# Side-chain edits at a nanobody–DNA methyltransferase interface

The nanobody covered a largely helical surface, with adjoining loops, on a DNA methyltransferase sequence from the Terrabacteria group.

Target sequence: MDRALAARMLEVVQDIPPGRVATYGDVAARAGSASPRFAGWVLAHLSDETTPWHRVIRADGRLVAALREEQSRRLRTEGVPVDDGRVDLAHYRLRE

Starting nanobody: QVQLVESGGGLVQAGGSLRLSCAASGSGPFFFAMGWYRQAPGKQRELVAAIILHGRIKYADSVKGRFTLSRDNAKNTVYLQMNSLKPEDTAVYYCNVDTLDSYWGQGTQVTVSS

Here is the predicted structure of the unmutated complex.
């Protein structure tokens, strides 16, 4: 396991402000990686309750099915609409 | 890619038990979530039980206390122990694995007779 890369990915996620989302690919790219799969693994295995994992979504704007209810609730609380399990990336995706 | 092999469905009398299993295989899989959904005729597919972030297990309210999800990490397999079955549990049960994509089994019929 690349511990330095995982730590950078967690830092990227911590820096996503409320009201914005990133894709797994965005997290990977910002951490210097070409692996959205590793970003997914990091969030699944290394995040905790303080990690804003709910702000990370699929590249197509859809939420993970098993987490859809909880993730939708958290995103809506932060002012990010979720319609039929999808976030409008054009309006809410983290810039830069 | 992830391949899913389901087993354990069937016909059972009310009050009985069934155990479903779903083995996931494929090139280097990680699982963001793994579990079971069900769909009764004329209804939308609904979550039954899943292992999600941080090892938490989420159950539908209608099955809580009766169904138990467990995992064998060495085999990438989840098991759904279904006890105290009721006719309203009758449905097609689908194994689901979420990575960055969503993968579904073909479904297994569970029929609970009164």
């Amino acid at each position: 396991m690349d511990r330095a890369l995982a730590a950078r990915m967690l830092e990227v996620v911590q820096d996503i402000p409320p009201g914005r989302v990133a894709t797994y690919g965005d997290v990977a790219a910002r951490a210097g990686s070409a692996s959205p799969r590793f970003a997914g693994w990091v969030l699944a295995h290394l995040s905790d309750e303080t990690t804003p994992w709910h702000r990370v979504i699929r590249a197509d704007g859809r939420l993970v099915a098993a987490l859809r209810e909880e993730q939708s609730r958290r995103l809506r609380t932060e002012g990010v609409p979720v319609d039929d399990g999808r976030v409008d990336l054009a309006h809410y995706r983290l810039r830069e | 890619q992830v391949q899913l092999v389901e087993s354990g469905g069937g016909l059972v009398q009310a009050g009985g038990s069934l155990r479903l299993s779903c083995a996931a295989s494929g090139s280097g899989p990680f699982f963001f979530a793994m579990g079971w959904y069900r769909q009764a005729p004329g209804k939308q597919r609904e979550l039954v039980a899943a292992i999600i972030l941080h090892g938490r297990i989420k159950y539908a309210d209608s099955v809580k206390g009766r169904f138990t999800l467990s995992r064998d990490n060495a085999k990438n397999t989840v098991y759904l122990q279904m006890n105290s079955l009721k006719p309203e549990d009758t449905a097609v049960y689908y194994c689901n694995v979420d990575t960055l994509d969503s993968y579904w089994g073909q479904g297994t019929q569970v029929t609970v007779s009164s």

All structures and changes in binding were computed, and none was confirmed by measurement. Numbering is sequential along each chain and follows no antibody scheme. Each step edited the baseline, the best nanobody up to that point.

## F30G and H54F

In the binder, F30 (CDR1) lay against target G40, W41 and H45, while H54 (CDR2) hydrogen-bonded to target S47 and touched D48. Relative to the baseline, the pair lowered predicted affinity. No reliable pose emerged. Glycine removes the packing ring and phenylalanine lacks hydrogen-bonding side-chain atoms, so either could have been responsible.

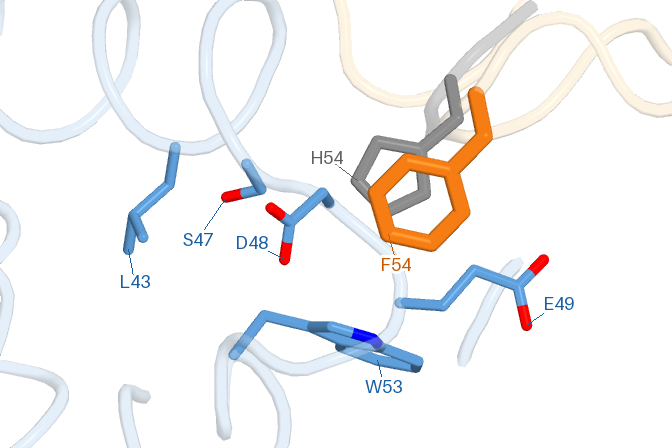
H54F near target S47 and D48, with the old side chain gray, the new one orange and target residues blue. These views use one predicted model apiece and draw its polar contacts as dashes; the text goes by what most predictions agree on, which may be fewer bonds.

## F32L

F32 in CDR1 packed against target Y24, L43, A44, V64 and L67. Predicted affinity went up, and F32L was carried forward. Leucine touched target Y24, G40 and V64, and binder H54 gained a backbone hydrogen bond with target A44, although some other contacts lapsed. A smaller nonpolar side chain may have let the loops settle better.

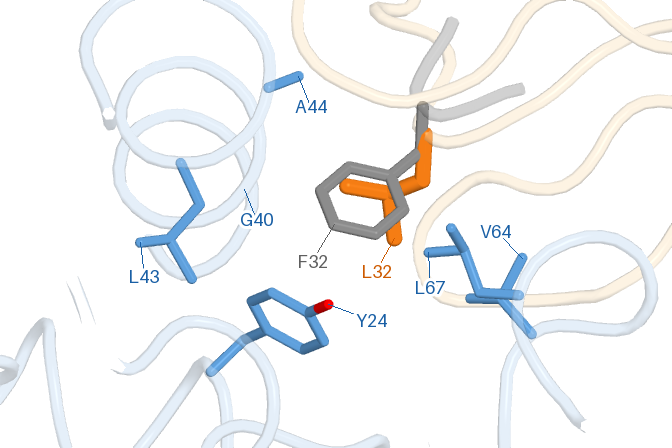
F32L among target Y24, G40, L43, A44, V64 and L67.

## P29V

P29 in CDR1 only grazed target R37. The edit left predicted affinity about unchanged, and the baseline stayed. Valine made the same marginal contact, suggesting that proline's ring mattered little.

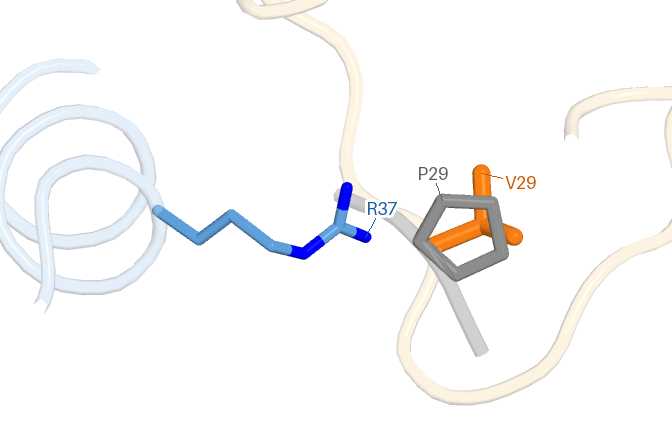
P29V beside target R37.

## L100R

L100 in CDR3 rested on target Y24, P36 and R37. Against the baseline, arginine sharply lowered predicted affinity. The pose became uncertain, plausibly because a positive charge replaced nonpolar packing next to a target arginine.

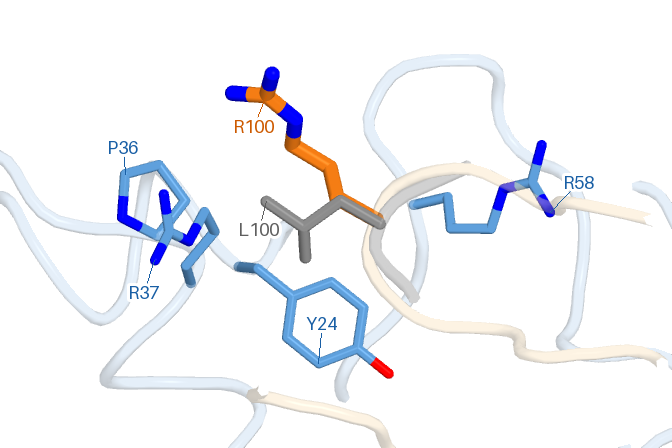
L100R with target Y24, P36, R37 and R58.

## F30V and L32F

Binder F30 covered target R37, G40 and W41, and L32 met target Y24, G40 and V64. Predicted affinity fell, and no dependable pose remained. L32F reversed an earlier gain, so the cost of valine at 30 could not be separated.

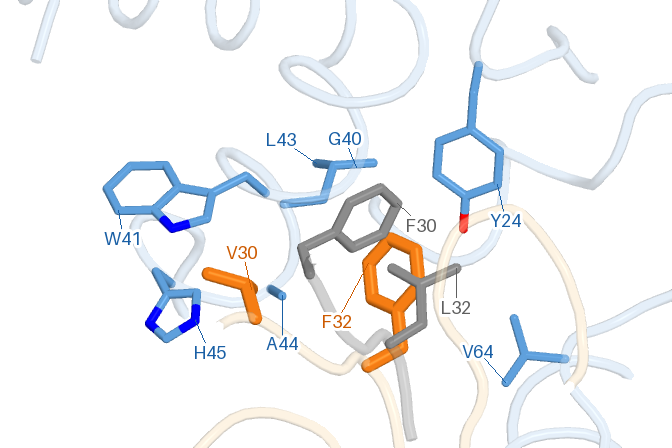
F30V and L32F near target Y24, G40, W41 and V64.

## I52L and L100K

I52 in CDR2 contacted target L67, while L100 sat on target Y24, P36 and R37. The pair severely compromised predicted affinity. The complex could not be modelled with confidence. Lysine probably repeated arginine's charge problem, though I52L may have contributed.

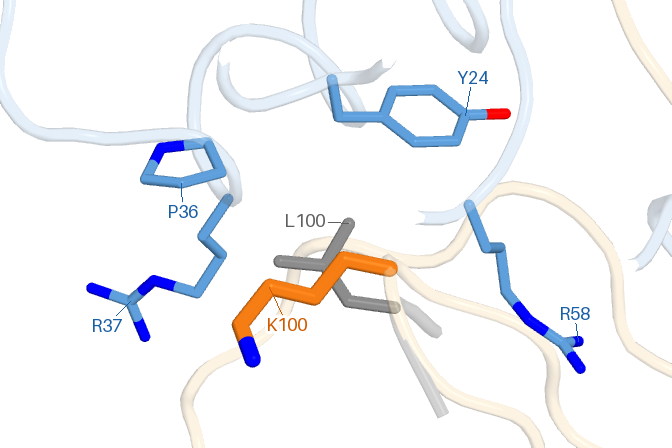
L100K with target Y24, P36, R37 and R58.

## R56Y

R56 in CDR2 formed a salt bridge with target E70. Compared with the baseline, tyrosine lowered predicted affinity. Its placement was unresolved, but a neutral ring cannot supply that charge pairing, which may explain the loss.

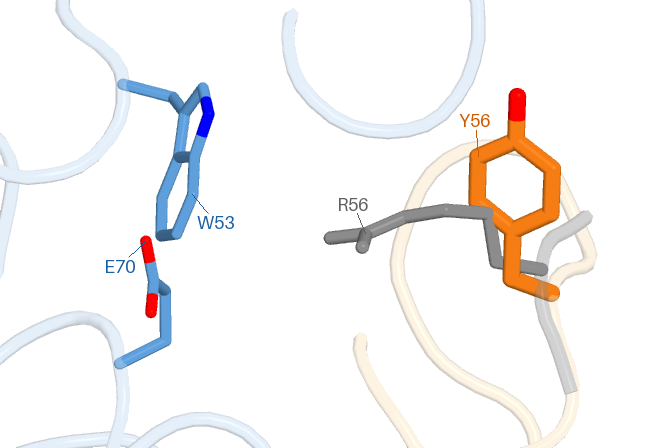
R56Y near target W53 and E70.

## F31L

F31 in CDR1 brushed target A44. Computed affinity went down. Leucine brushed target A44 and H45, while binder F30 lost contact with target G40, so the ring at 31 may have helped position its neighbour.

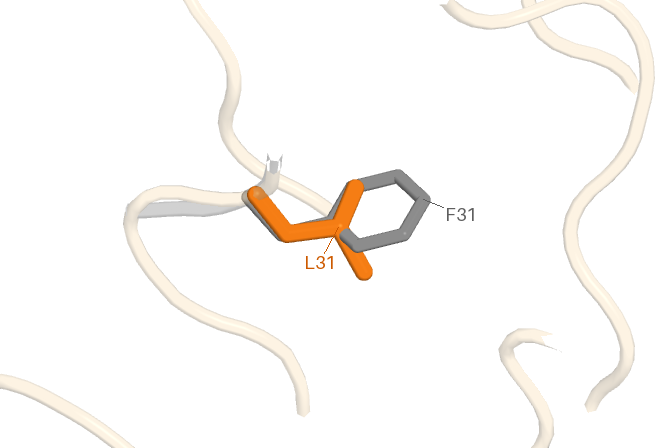
F31L, with no target residue close enough to be drawn.

## P29D and H54N

Binder P29 grazed target R37, while H54 hydrogen-bonded to target A44 and S47 and packed against S47 and D48. The pair boosted predicted affinity and joined the baseline. Aspartate found no stable partner, and asparagine kept only the bonds to the A44 and S47 backbones. A compact polar residue at 54 or a negative charge near target R37 may have helped, but neither was tested alone.

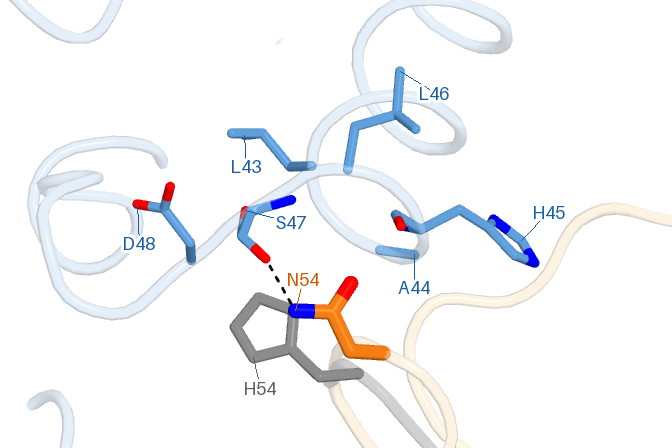
H54N beside target A44, S47 and D48.

## D29E and F31D

Binder D29 had no persistent contact, and F31 skimmed target A44. Relative to the baseline, these edits lowered predicted affinity. Glutamate just reached target W41, and aspartate skimmed A44 and H45. These faint contacts explained little, although losing F31 had been unfavorable before.

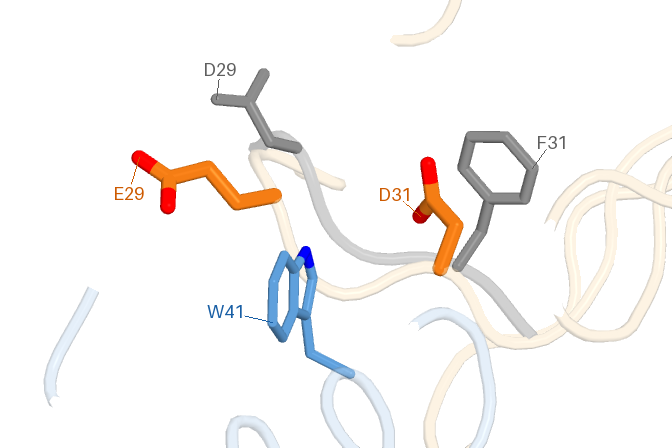
D29E and F31D with target W41.

## L100V

Binder L100 packed on target Y24, P36 and R37, and its backbone hydrogen-bonded to target R58. Predicted affinity dropped. Valine kept the packing partners but lost the bond, and binder F30 shifted from target G40 to F38. The shorter side chain probably filled the site less well.

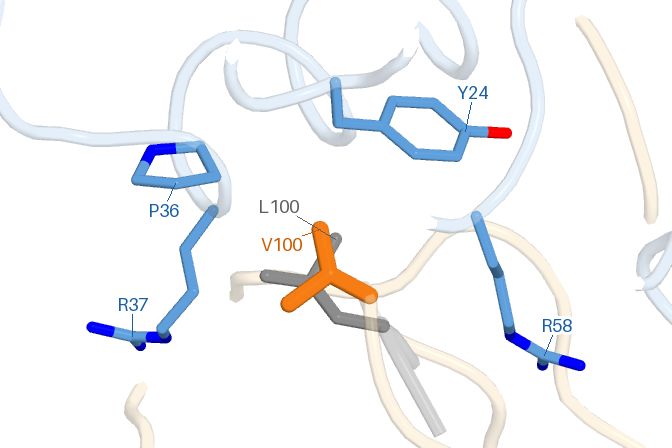
L100V with target Y24, P36, R37 and R58.

## A33G and T99N

A33 in CDR1 lightly touched target V64 and A66, and the backbone of T99 in CDR3 hydrogen-bonded to target R58. The pair improved predicted affinity and was retained. Both new residues made only faint contacts, but binder L32 gained packing on target A44, as did binder I52 on target A66. Glycine may have allowed a closer fit, though the credit could not be divided.

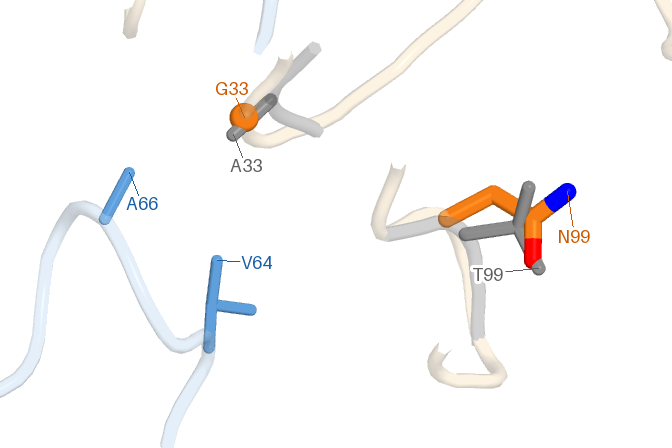
A33G and T99N with target V64 and A66.

## D29Y and D101W

Binder D29 now grazed target R37, and D101 in CDR3 grazed target R58. Against the baseline, the pair greatly lowered predicted affinity. Neither ring added real packing. Removing two negative charges near target arginines was a possible cause.

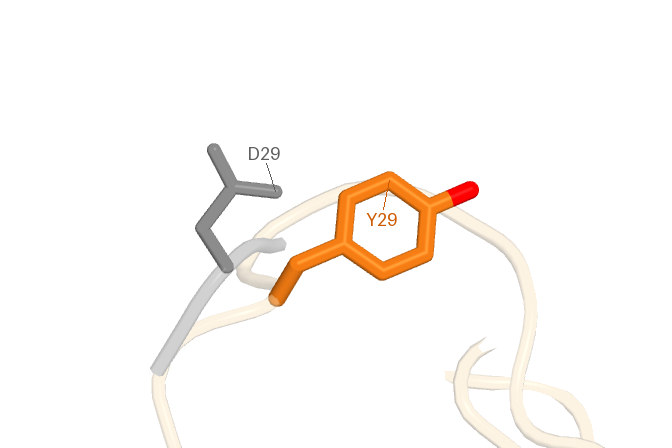
D29Y, with no target residue close enough to be drawn.

## L32R and N54E

Binder L32 nestled against target Y24, G40, A44 and V64, while N54 bonded to the backbones of target A44 and S47. Predicted affinity fell steeply, leaving no trustworthy pose. Either arginine in a nonpolar site or glutamate near target D48 could have been disruptive.

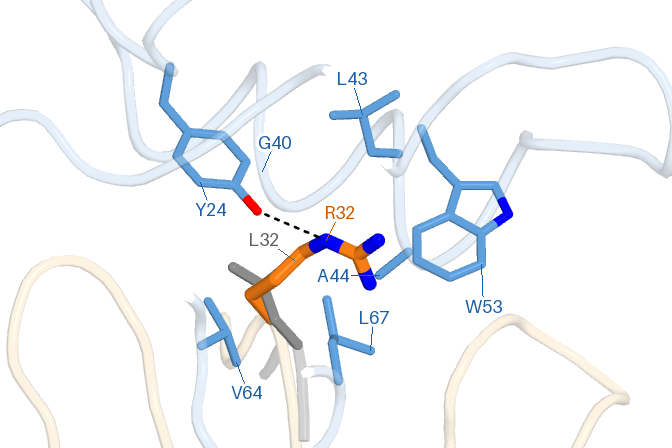
L32R among target Y24, G40, A44 and V64.

## G33S and N99A

Binder G33 lay at the edge of target V64 and A66, and N99 skimmed target R58. The edits badly compromised predicted affinity. Their own faint contacts persisted, but binder L32, I52 and W104 lost packing on target A44, A66 and A65, respectively. A side chain at 33 may have held the surfaces apart, although N99A could also have mattered.

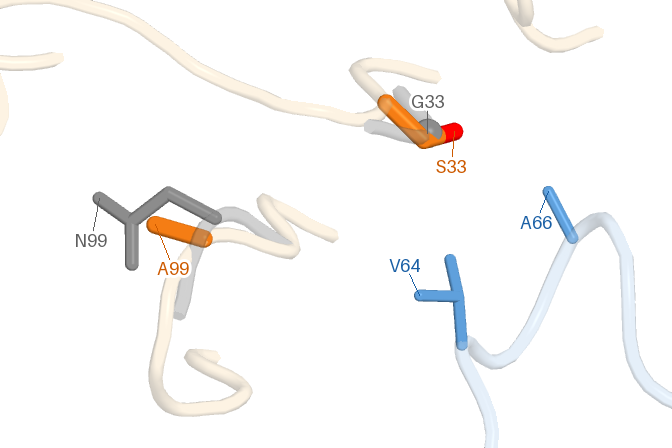
G33S and N99A with target V64 and A66.

## L32Q

Binder L32 contacted target Y24, G40, A44 and V64. Compared with the baseline, glutamine markedly lowered predicted affinity. It hydrogen-bonded to the target G40 backbone but lost A44, and binder R56 lost its salt bridge. The new bond probably did not repay the cost of burying a polar amide.

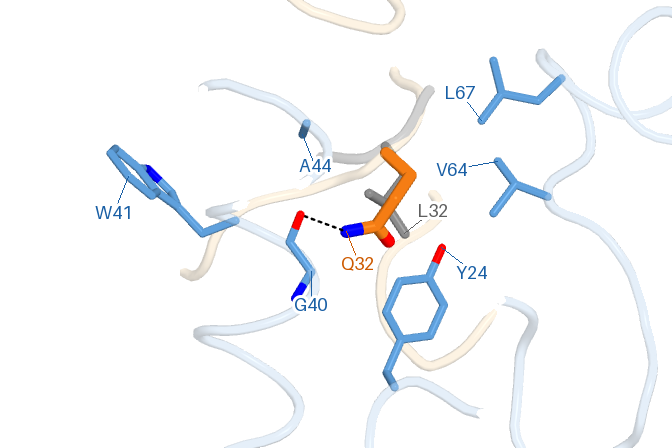
L32Q among target Y24, G40, A44 and V64.

## F30N and K58R

Binder F30 spanned target R37, G40 and W41, while K58 in CDR2 lightly touched target A66, E69 and E70. Computed affinity declined. Arginine formed a salt bridge with target E70, but asparagine packed only on W41, and binder L32 lost target A44. Lost packing may have outweighed the new charge pair.

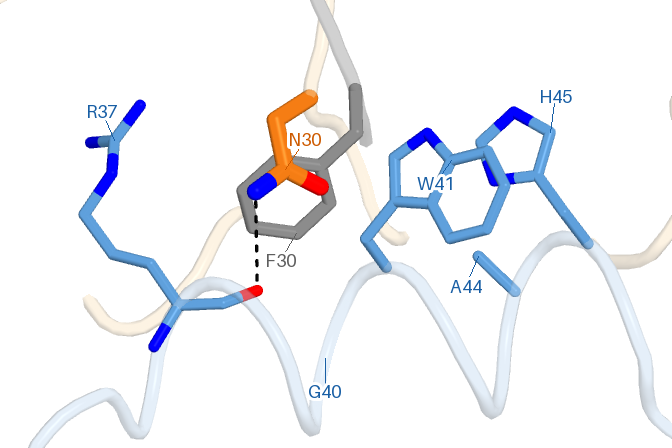
F30N near target R37, G40 and W41.

## G28I

G28 in CDR1 made only a glancing contact with target R37. The edit boosted predicted affinity and was kept. Isoleucine had no lasting target contact, binder L32 lost target G40, and binder R56 lost its salt bridge. The contacts did not explain the gain, though a stiffer loop was one possibility.

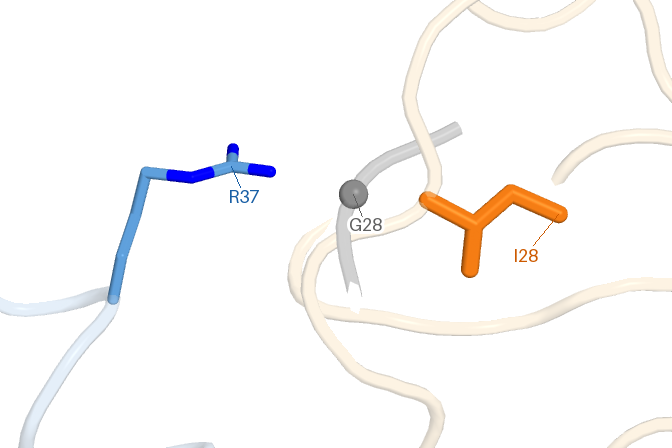
G28I near target R37.

## The resulting nanobody

The best design carried G28I, P29D, F32L, A33G, H54N and T99N. Its predicted binding was far better than that of the starting design, and its interface was modelled with confidence.

Final nanobody: QVQLVESGGGLVQAGGSLRLSCAASGSIDFFLGMGWYRQAPGKQRELVAAIILNGRIKYADSVKGRFTLSRDNAKNTVYLQMNSLKPEDTAVYYCNVDNLDSYWGQGTQVTVSS

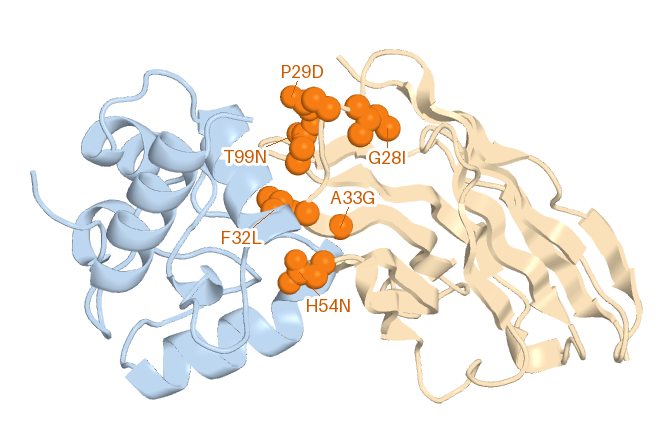
The final complex, with the target pale blue, the binder pale orange and the changed side chains as orange spheres.

## What the target asks of a binder

The predictions favored nonpolar packing at three binder positions: phenylalanine at 30 over target R37, G40 and W41, leucine at 32 against target Y24, A44 and V64, and leucine at 100 on target Y24, P36 and R37. Binder I52 and L53 covered target L67, while framework Y37 and W104 rested on target A65.

Around these, the final model placed binder N54 against the backbone of target A44 and S47, and paired binder D29, K58 and D98 with target R37, E69 and R58, respectively. The predictions also favored I28, F31, R56 and G33 together with N99 in the binder, despite their slight or intermittent contacts.

They argued against phenylalanine or polar residues at binder position 32, and against positive or shorter side chains at 100. Replacing F30, or exchanging D29 and D101 for aromatic residues, was also disfavored, though these were tested only as paired edits.